Minibinder design against a gammaproteobacterial EF-hand protein

The target is an EF-hand domain-containing protein from Gammaproteobacteria.

Target sequence: MAESRDYLEMTFRSINCFSNDGKLDASELGAIFDIAKRDGVVDQNEIRVLRNIISKVKPHEIDAAMLEKLNEIKNEIGL

Starting minibinder sequence: MSKANAKMGVGLLEVNLKEIEAVDDDRKLKRKMARAALKLARKIRKYVIDDPKELKRVEKVIDRLKKIL

The two are predicted to dock like this:
């Protein structure tokens, strides 16, 4: 096993966060992004998982913390 | 859980299920992820029981997860 599969950890974390809180908020999205960044390189698998999560948890009522988190992620990885 | 969040949860489950199904070299991890997703899917089902379109979506997710487990 040459590399960690961080994108699967991200997938697992998103499921557990939603199960615990009934939502996925800015803090939880940030924690998922931190998993993607911890090895210093965000690869295409991690970008795919982030894009999919963001596409599904983007609420009409985006609070300021979520908007800031989404902009941060988009700036760092080019979404 | 609100109905709006439950509907978002259905979509989240659908995209995450694709990632889980693609795992084929770590059966313990695949089953662990599927078990967590099934628990969430059953919770979400309770909040969409009166929306036939969303109910069918979550029931398909449940059926696919049971095939992994």
């Amino acid at each position: 096993m040459a590399e960690s599969r961080d994108y699967l950890e991200m997938t697992f974390r998103s499921i557990n966060c939603f199960s615990n809180d009934g939502k996925l908020d800015a803090s939880e999205l940030g924690a998922i992004f931190d998993i993607a960044k911890r090895d210093g390189v965000v690869d295409q698998n991690e970008i795919r998982v982030l894009r999919n999560i963001i596409s599904k948890v983007k609420p009409h009522e985006i609070d300021a913390a979520m908007l800031e988190k989404l902009n941060e992620i988009k700036n760092e990885i080019g979404l | 859980m609100s109905k709006a969040n439950a509907k978002m949860g259905v979509g989240l489950l659908e995209v995450n299920l694709k990632e889980i199904e693609a795992v084929d070299d770590d059966r313990k991890l695949k089953r662990k992820m599927a078990r967590a997703a099934l628990k969430l899917a059953r919770k979400i089902r309770k909040y969409v029981i009166d929306d036939p379109k969303e109910l069918k979506r979550v029931e398909k997710v449940i059926d696919r997860l049971k095939k992994i487990l």

All structures described here, and all gains, losses and neutral effects, are computational estimates rather than measurements.

Design 1 mutates glutamate 59 to aspartate in the binder's third helix, where Glu59 has no stable contact with the target. The mutation is predicted to be tolerated, and the starting design remains the parent. Asp59 makes no contact either, and keeping the charge at such a position probably changes little. A hydrogen bond from binder Asn5 to the backbone of target Gly22 disappears at no evident cost.

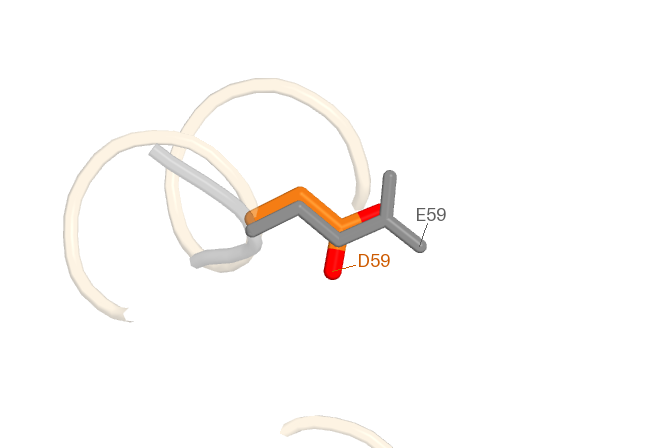
Glutamate 59 to aspartate, with the old side chain in gray, the new one in orange and no target residues (blue in these close-ups) near enough to draw. The close-ups each come from a single predicted structure, whose polar contacts are dashed; the text counts only contacts that most of the models share.

Design 2 changes methionine 1 to isoleucine, glutamate 19 to tyrosine and methionine 33 to tyrosine. At the binder's N-terminus, Met1 rests on target Phe18 and Gly22. Glu19, in the first helix, forms a salt bridge with target Arg48 and touches Val49, while Met33, in the second, lies against target Leu8, Thr11 and Phe12. Computed binding goes down, so the parent stays. The binder shifts position: Ile1 meets target Phe18 and Ser19, Tyr19 contacts Tyr7, Thr11 and Val49 and hydrogen bonds to Asn52, and Tyr33 touches Leu8, Glu9 and Phe12. The lost salt bridge and the bulk of two new rings may outweigh these contacts.

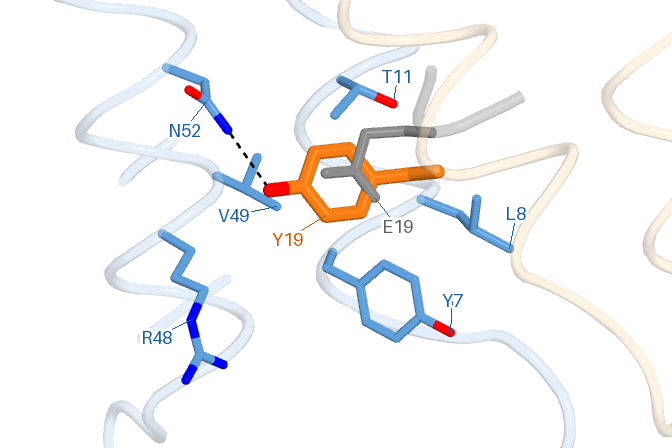
Glutamate 19 to tyrosine, shown with target Tyr7, Thr11, Arg48, Val49 and Asn52.

Design 3 combines methionine 1 to tyrosine, valine 15 to phenylalanine and lysine 43 to glutamate. Met1 covers target Phe18 and Gly22, Val15 in the first helix touches target Asn52 and Lys56, and Lys43 in the second hydrogen bonds to the backbone of target Ser19. This design ranks far worse and is dropped. Tyr1 keeps the old contacts and adds hydrogen bonds to the backbone of target Phe18 and Ser19, but the binder's Phe15 trades target Lys56 for Val49, and Glu43 loses touch. Glutamate cannot donate a hydrogen bond as lysine does, which may be part of the cost.

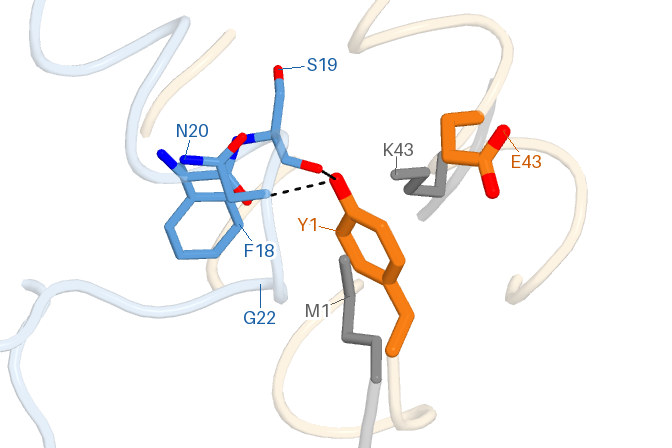
Methionine 1 to tyrosine and lysine 43 to glutamate, near target Phe18, Ser19, Asn20 and Gly22.

Design 4 carries asparagine 16 to serine, glutamate 54 to tyrosine and valine 58 to isoleucine. Asn16, in the first helix, touches target Thr11 and Ile15 and hydrogen bonds to Ser14; the other two sit in the third helix without lasting target contacts. The combination is predicted to be advantageous and becomes the parent. Ser16 keeps only the contact with target Ile15, and Tyr54 and Ile58 form none. A smaller residue at 16 may let the helix sit more comfortably, or the other two may steady the binder's fold, but the contacts do not settle it.

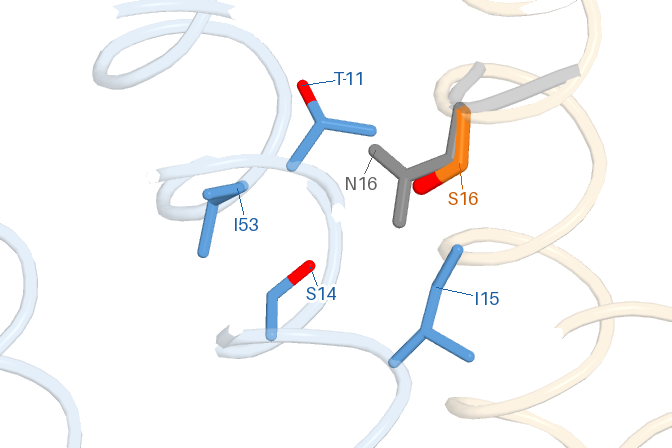
Asparagine 16 to serine, alongside target Thr11, Ser14, Ile15 and Ile53.

Design 5 alters the first helix with glycine 11 to alanine, leucine 13 to isoleucine and valine 15 to isoleucine. Gly11 grazes target Lys56, Leu13 grazes target Ile15, and Val15 sits against target Asn52 and Lys56. It is predicted to bind more weakly and is not kept. Ala11 now leans on target Lys56, Ile13 is out of contact, and the binder's Ile15 keeps valine's partners. Binder Leu12 loses target Ile53, suggesting that the extra bulk lifts the helix a little.

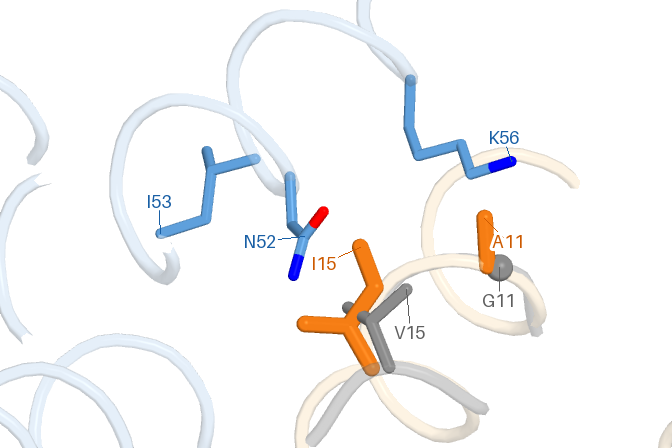
Valine 15 to isoleucine and glycine 11 to alanine, facing target Asn52, Ile53 and Lys56.

Design 6 takes serine 16 to alanine and, in the second helix, alanine 37 to leucine and leucine 40 to arginine. Ser16 touches target Ile15, Ala37 just brushes it, and Leu40 lies across target Ile15, Phe18 and Ser19. Computed binding goes down sharply, leaving the parent in place. Ala16 only skims target Thr11, Leu37 reaches Phe12, and Arg40 hydrogen bonds to target Asn16 but gives up Phe18. Binder Lys32 and Met33 both lose target Phe12. Leu37 may be displacing them, and arginine is probably a poor cover for a nonpolar patch.

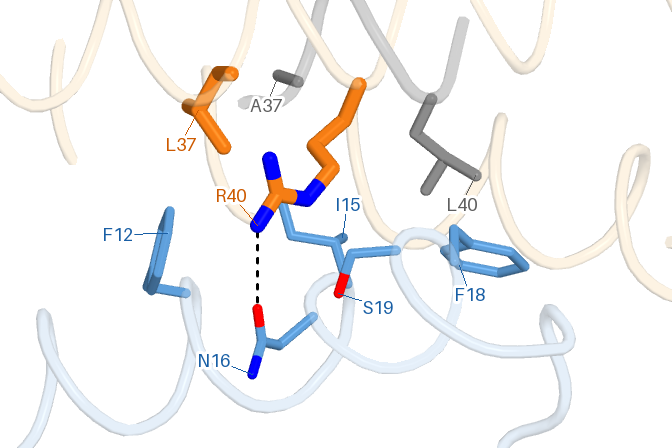
Leucine 40 to arginine and alanine 37 to leucine, with target Phe12, Ile15, Asn16, Phe18 and Ser19.

Design 7 has methionine 1 to histidine, glycine 11 to aspartate and methionine 33 to leucine. In the parent, Met1 touches target Phe18 and Gly22, Gly11 lightly meets Lys56, and Met33 spans Leu8, Thr11 and Phe12. The set is predicted to be very damaging and is discarded. His1 swaps its packing for a hydrogen bond to the backbone of target Asp21, and Leu33 retains only target Phe12. Asp11 contacts target Lys56, and binder Leu12 again loses target Ile53. Reduced nonpolar contact at several sites is a plausible cause.

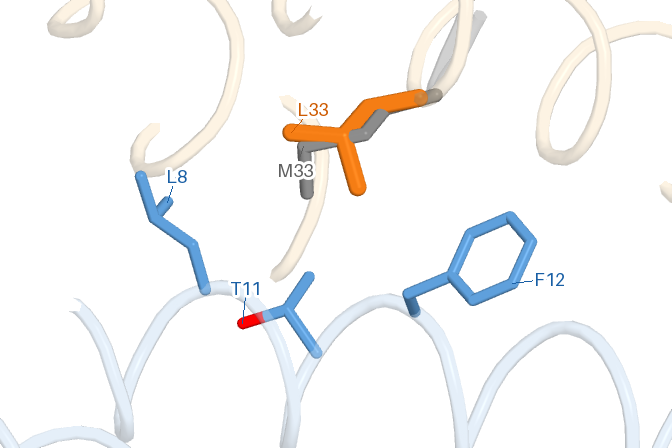
Methionine 33 to leucine, next to target Leu8, Thr11 and Phe12.

Design 8 makes one mutation in the first helix, methionine 8 to phenylalanine. Met8 contacts target Val57 and Pro59. The design ranks about level with the parent, which is retained. Phe8 touches target Phe18, Leu24, Lys56 and Val57, but binder Leu12 loses target Ile53 and binder Val15 loses target Lys56. The site seems to have room for a ring, with gains offset by losses nearby.

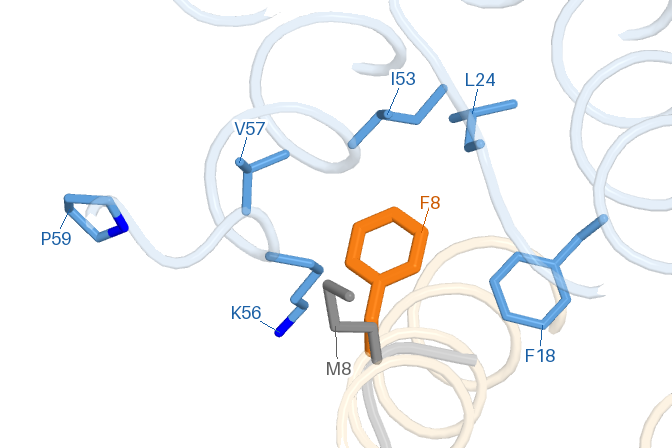
Methionine 8 to phenylalanine, among target Phe18, Leu24, Lys56, Val57 and Pro59.

Design 9 changes only leucine 12 to tryptophan. Leu12 points from the first helix toward target Ser14, Phe18 and Ile53. Predicted binding is much weaker, and leucine stays. Trp12 keeps those partners, adds target Leu24, Leu29 and Val57, and hydrogen bonds to Ser14. The ring is probably too large for this mostly nonpolar pocket, so its additional contacts may reflect crowding.

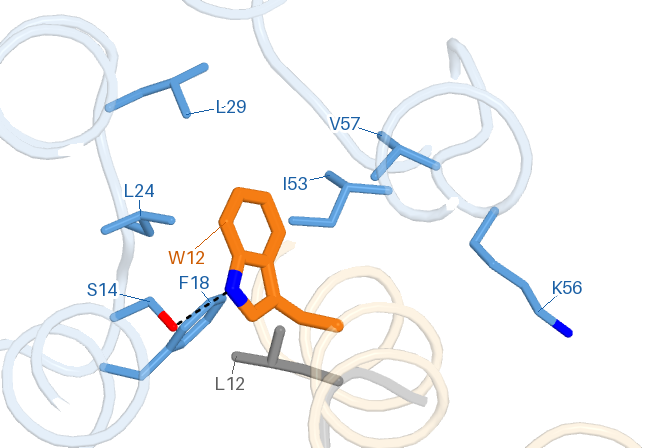
Leucine 12 to tryptophan, surrounded by target Ser14, Phe18, Leu24, Leu29, Ile53 and Val57.

Design 10 mutates alanine 22 to glycine at the end of the first helix, where alanine makes no steady contact with the target. The change is predicted to be harmless but is not adopted. Gly22 is also out of contact, and glycine's flexibility likely costs little at a helix end.

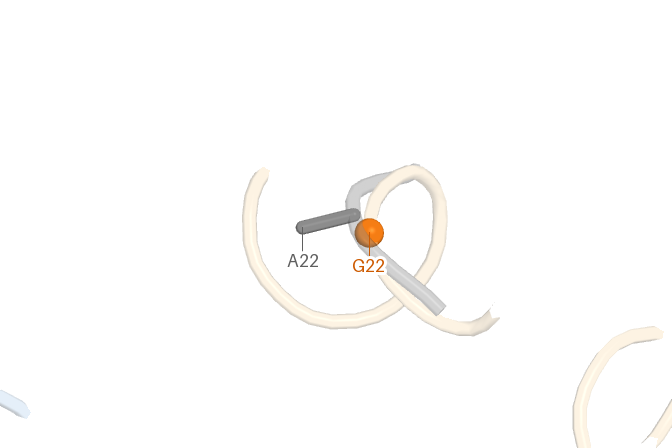
Alanine 22 to glycine, with no target residue close enough to show.

Design 11 brings together methionine 8 to alanine, alanine 37 to tyrosine and leucine 40 to valine. Met8 rests on target Val57 and Pro59, Ala37 grazes target Ile15, and Leu40 covers Ile15, Phe18 and Ser19. It ranks far below the parent and is set aside. Ala8 touches only target Lys58, and Val40 no longer reaches Phe18. Tyr37 lies against target Phe12 and Ile15 and hydrogen bonds to the backbone of Thr11 and Phe12. As with leucine at 37, binder Lys32 loses target Phe12 and Met33 loses Thr11. Crowding at 37 and shortened side chains at 8 and 40 could all contribute.

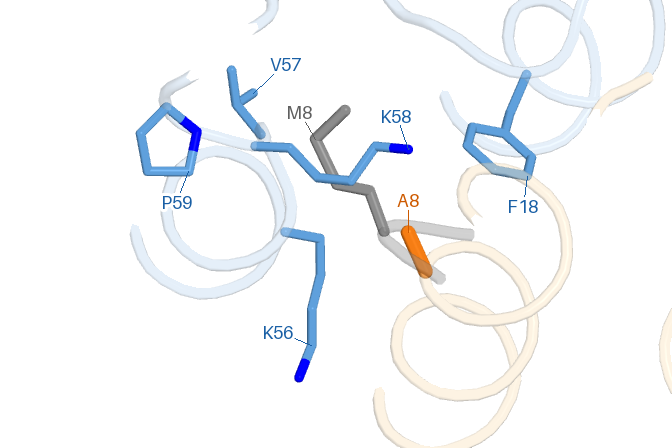
Methionine 8 to alanine, shown with target Phe18, Val57, Lys58 and Pro59.

Design 12 introduces methionine 1 to serine, glycine 11 to tyrosine and serine 16 to aspartate. Met1 touches target Phe18 and Gly22, Gly11 brushes Lys56, and Ser16 meets Ile15. These mutations are predicted to be very harmful and are not carried forward. The complex cannot be modelled reliably, so new contacts are unknown. A ring at 11 or a charge beside target Ile15 could obstruct the first helix.

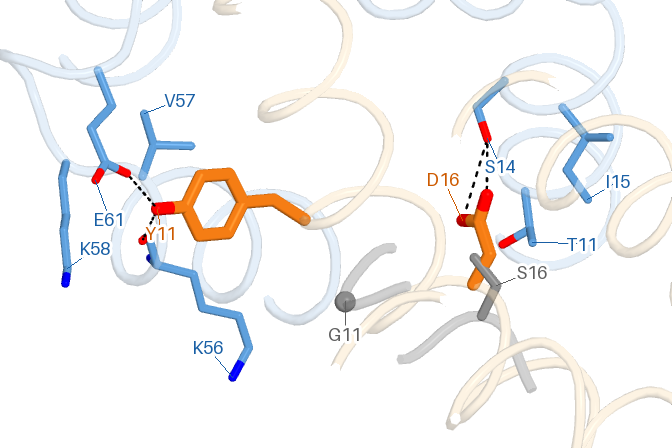
Serine 16 to aspartate and glycine 11 to tyrosine, with target Thr11, Ser14, Ile15, Lys56 and Glu61.

Design 13 contains serine 16 to threonine, aspartate 25 to asparagine and alanine 37 to lysine. Ser16 and, more lightly, Ala37 touch target Ile15, while Asp25, in the loop after the first helix, forms a salt bridge with target Arg5. Computed binding falls steeply, and the parent stands. No dependable binding position emerges. Asparagine lacks the charge for the salt bridge, and lysine may crowd position 37, though neither effect is isolated.

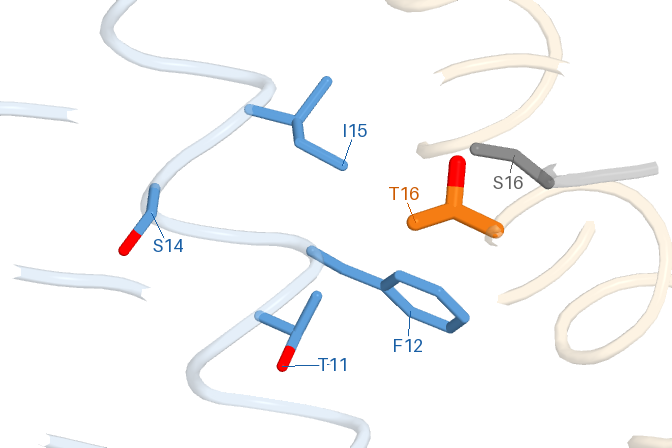
Serine 16 to threonine, near target Thr11, Phe12, Ser14 and Ile15.

Design 14 changes the binder's lysine 56 to arginine, at a third-helix position with no stable target contact. Computed binding is essentially unchanged, and lysine is kept. Arg56 also stays clear of the target, and the conserved charge probably explains the small effect.

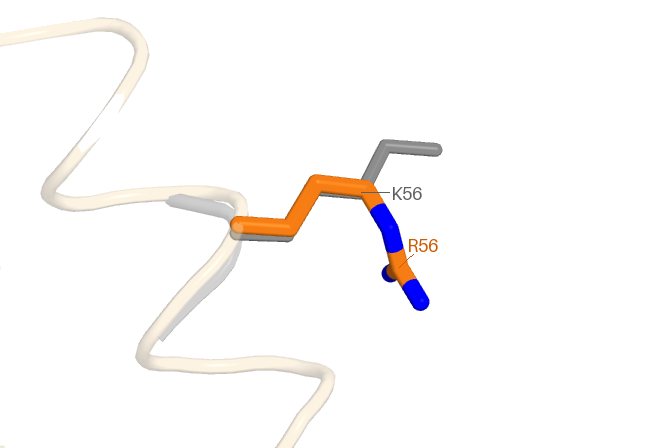
Lysine 56 to arginine in the binder, with no target residue within drawing range.

Design 15 combines asparagine 5 to leucine, valine 23 to proline and lysine 43 to alanine. Asn5 and Lys43 hydrogen bond to the target backbone at Gly22 and Ser19 respectively, and Val23, in the loop, touches target Leu8. The design ranks much worse and is dropped. Its placement on the target is too uncertain to read contacts from. Neither leucine nor alanine can make the side-chain hydrogen bonds, and proline may distort the loop.

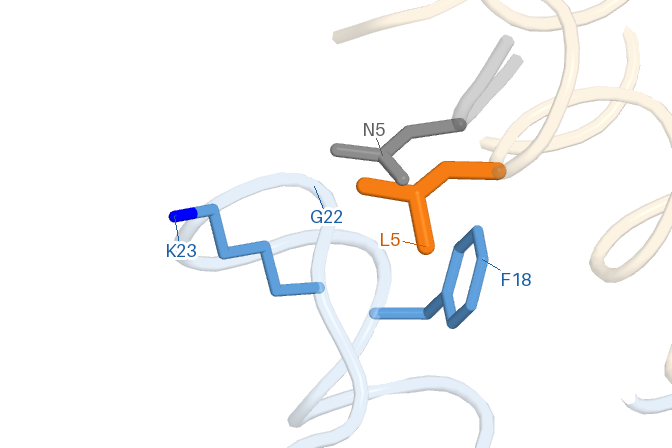
Asparagine 5 to leucine, beside target Phe18, Gly22 and Lys23.

Design 16 makes the mutations lysine 18 to isoleucine, lysine 32 to arginine and lysine 60 to arginine, one in each helix. Only Lys32 has a steady contact, with target Phe12. The result is predicted to bind more tightly and becomes the parent. Arg32 stays on target Phe12, Ile18 grazes Asn52, and Arg60 makes no contact. Binder Ala4 and Lys7 now reach target Glu61, and Met8 reaches target Leu24. Meanwhile, binder Ala36 loses target Phe12, and Leu40 and Lys43 lose Ser19. Closer seating of the first helix may explain the gain, which cannot be assigned to one mutation.

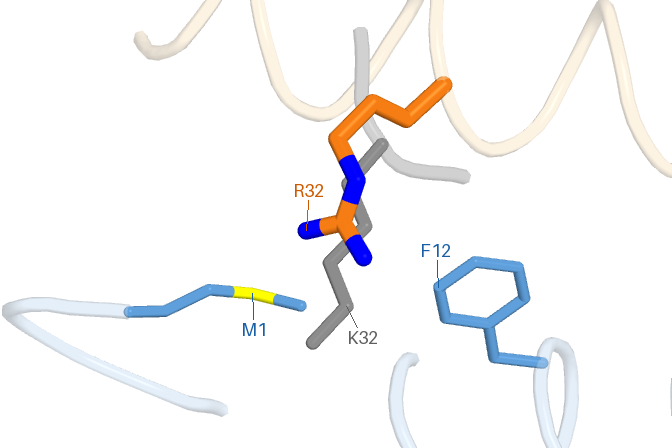
Lysine 32 to arginine, with target Met1 and Phe12.

Design 17 applies alanine 22 to glycine to this parent, where Ala22 again has no lasting target contact. This time it is predicted to be helpful and is kept. Gly22 makes no contact either, so the reason is unclear, although it might ease the turn into the loop in this background.

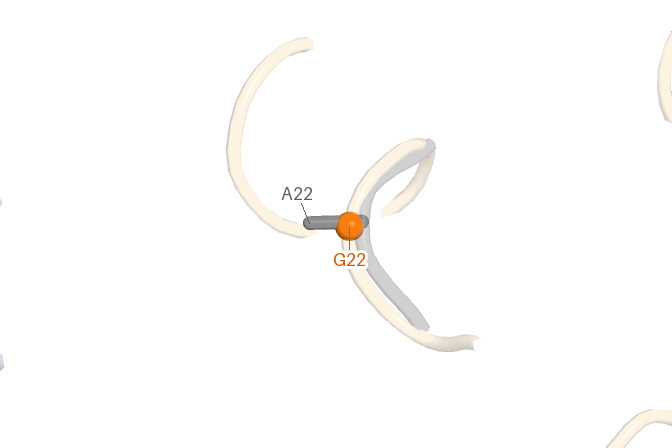
Alanine 22 to glycine, with no target residue near enough to appear.

Design 17 is the best overall. It ranks far better than the start, and its interface is predicted with confidence. It carries the binder mutations from designs 4, 16 and 17: Ser16, Ile18, Gly22, Arg32, Tyr54, Ile58 and Arg60.

Final sequence: MSKANAKMGVGLLEVSLIEIEGVDDDRKLKRRMARAALKLARKIRKYVIDDPKYLKRIERVIDRLKKIL

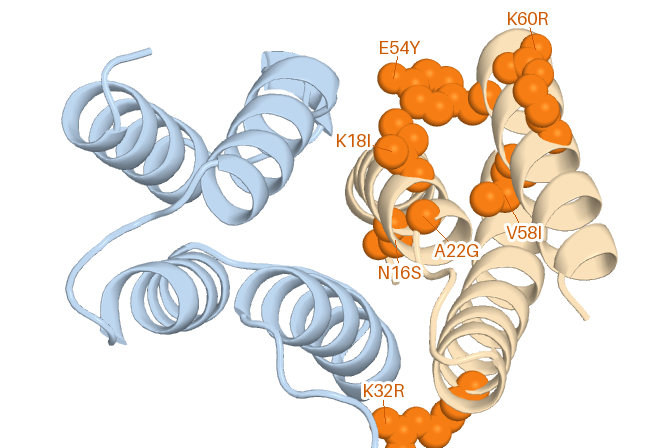
The whole final complex, with the target in pale blue, the binder in pale orange and side chains that differ from the start as orange spheres.

The predictions favor a binder that covers this target's nonpolar surface with medium-sized side chains from its first two helices. In the final model, binder Leu12 sits against target Ser14, Phe18, Leu24 and Ile53, and Met8 against Leu24, Val57, Ile62 and Met66. Position 8 also accepts phenylalanine, whereas tryptophan at 12 is strongly disfavored. Binder Val15 contacts target Asn52, Ile53 and Lys56, Met33 spans Leu8, Thr11 and Phe12, Leu40 covers Ile15 and Phe18, and Met1 rests on Phe18 and Gly22. Small residues appear to suit the spaces between, with glycine at 11, serine at 16 and alanine at 37.

Around this core, the best model pairs binder acids with target bases: Glu14 with Lys56, Glu19 with Arg48 and Asp25 with Arg5. Binder Arg32 lies on target Phe12, and Tyr54 now hydrogen bonds to target His60 and Glu61. Binder Arg57 sits near the like charge of target Lys56, a possible but untested weakness.

The predictions argue against adding bulk at 11, 12, 15 or 37, shortening the nonpolar side chains at 8, 33 or 40, and removing the acids at 19 or 25. Among these, only position 12 is tested alone, so the rest are inferences from combined mutations. Extra contacts and hydrogen bonds do not by themselves signal better predicted binding.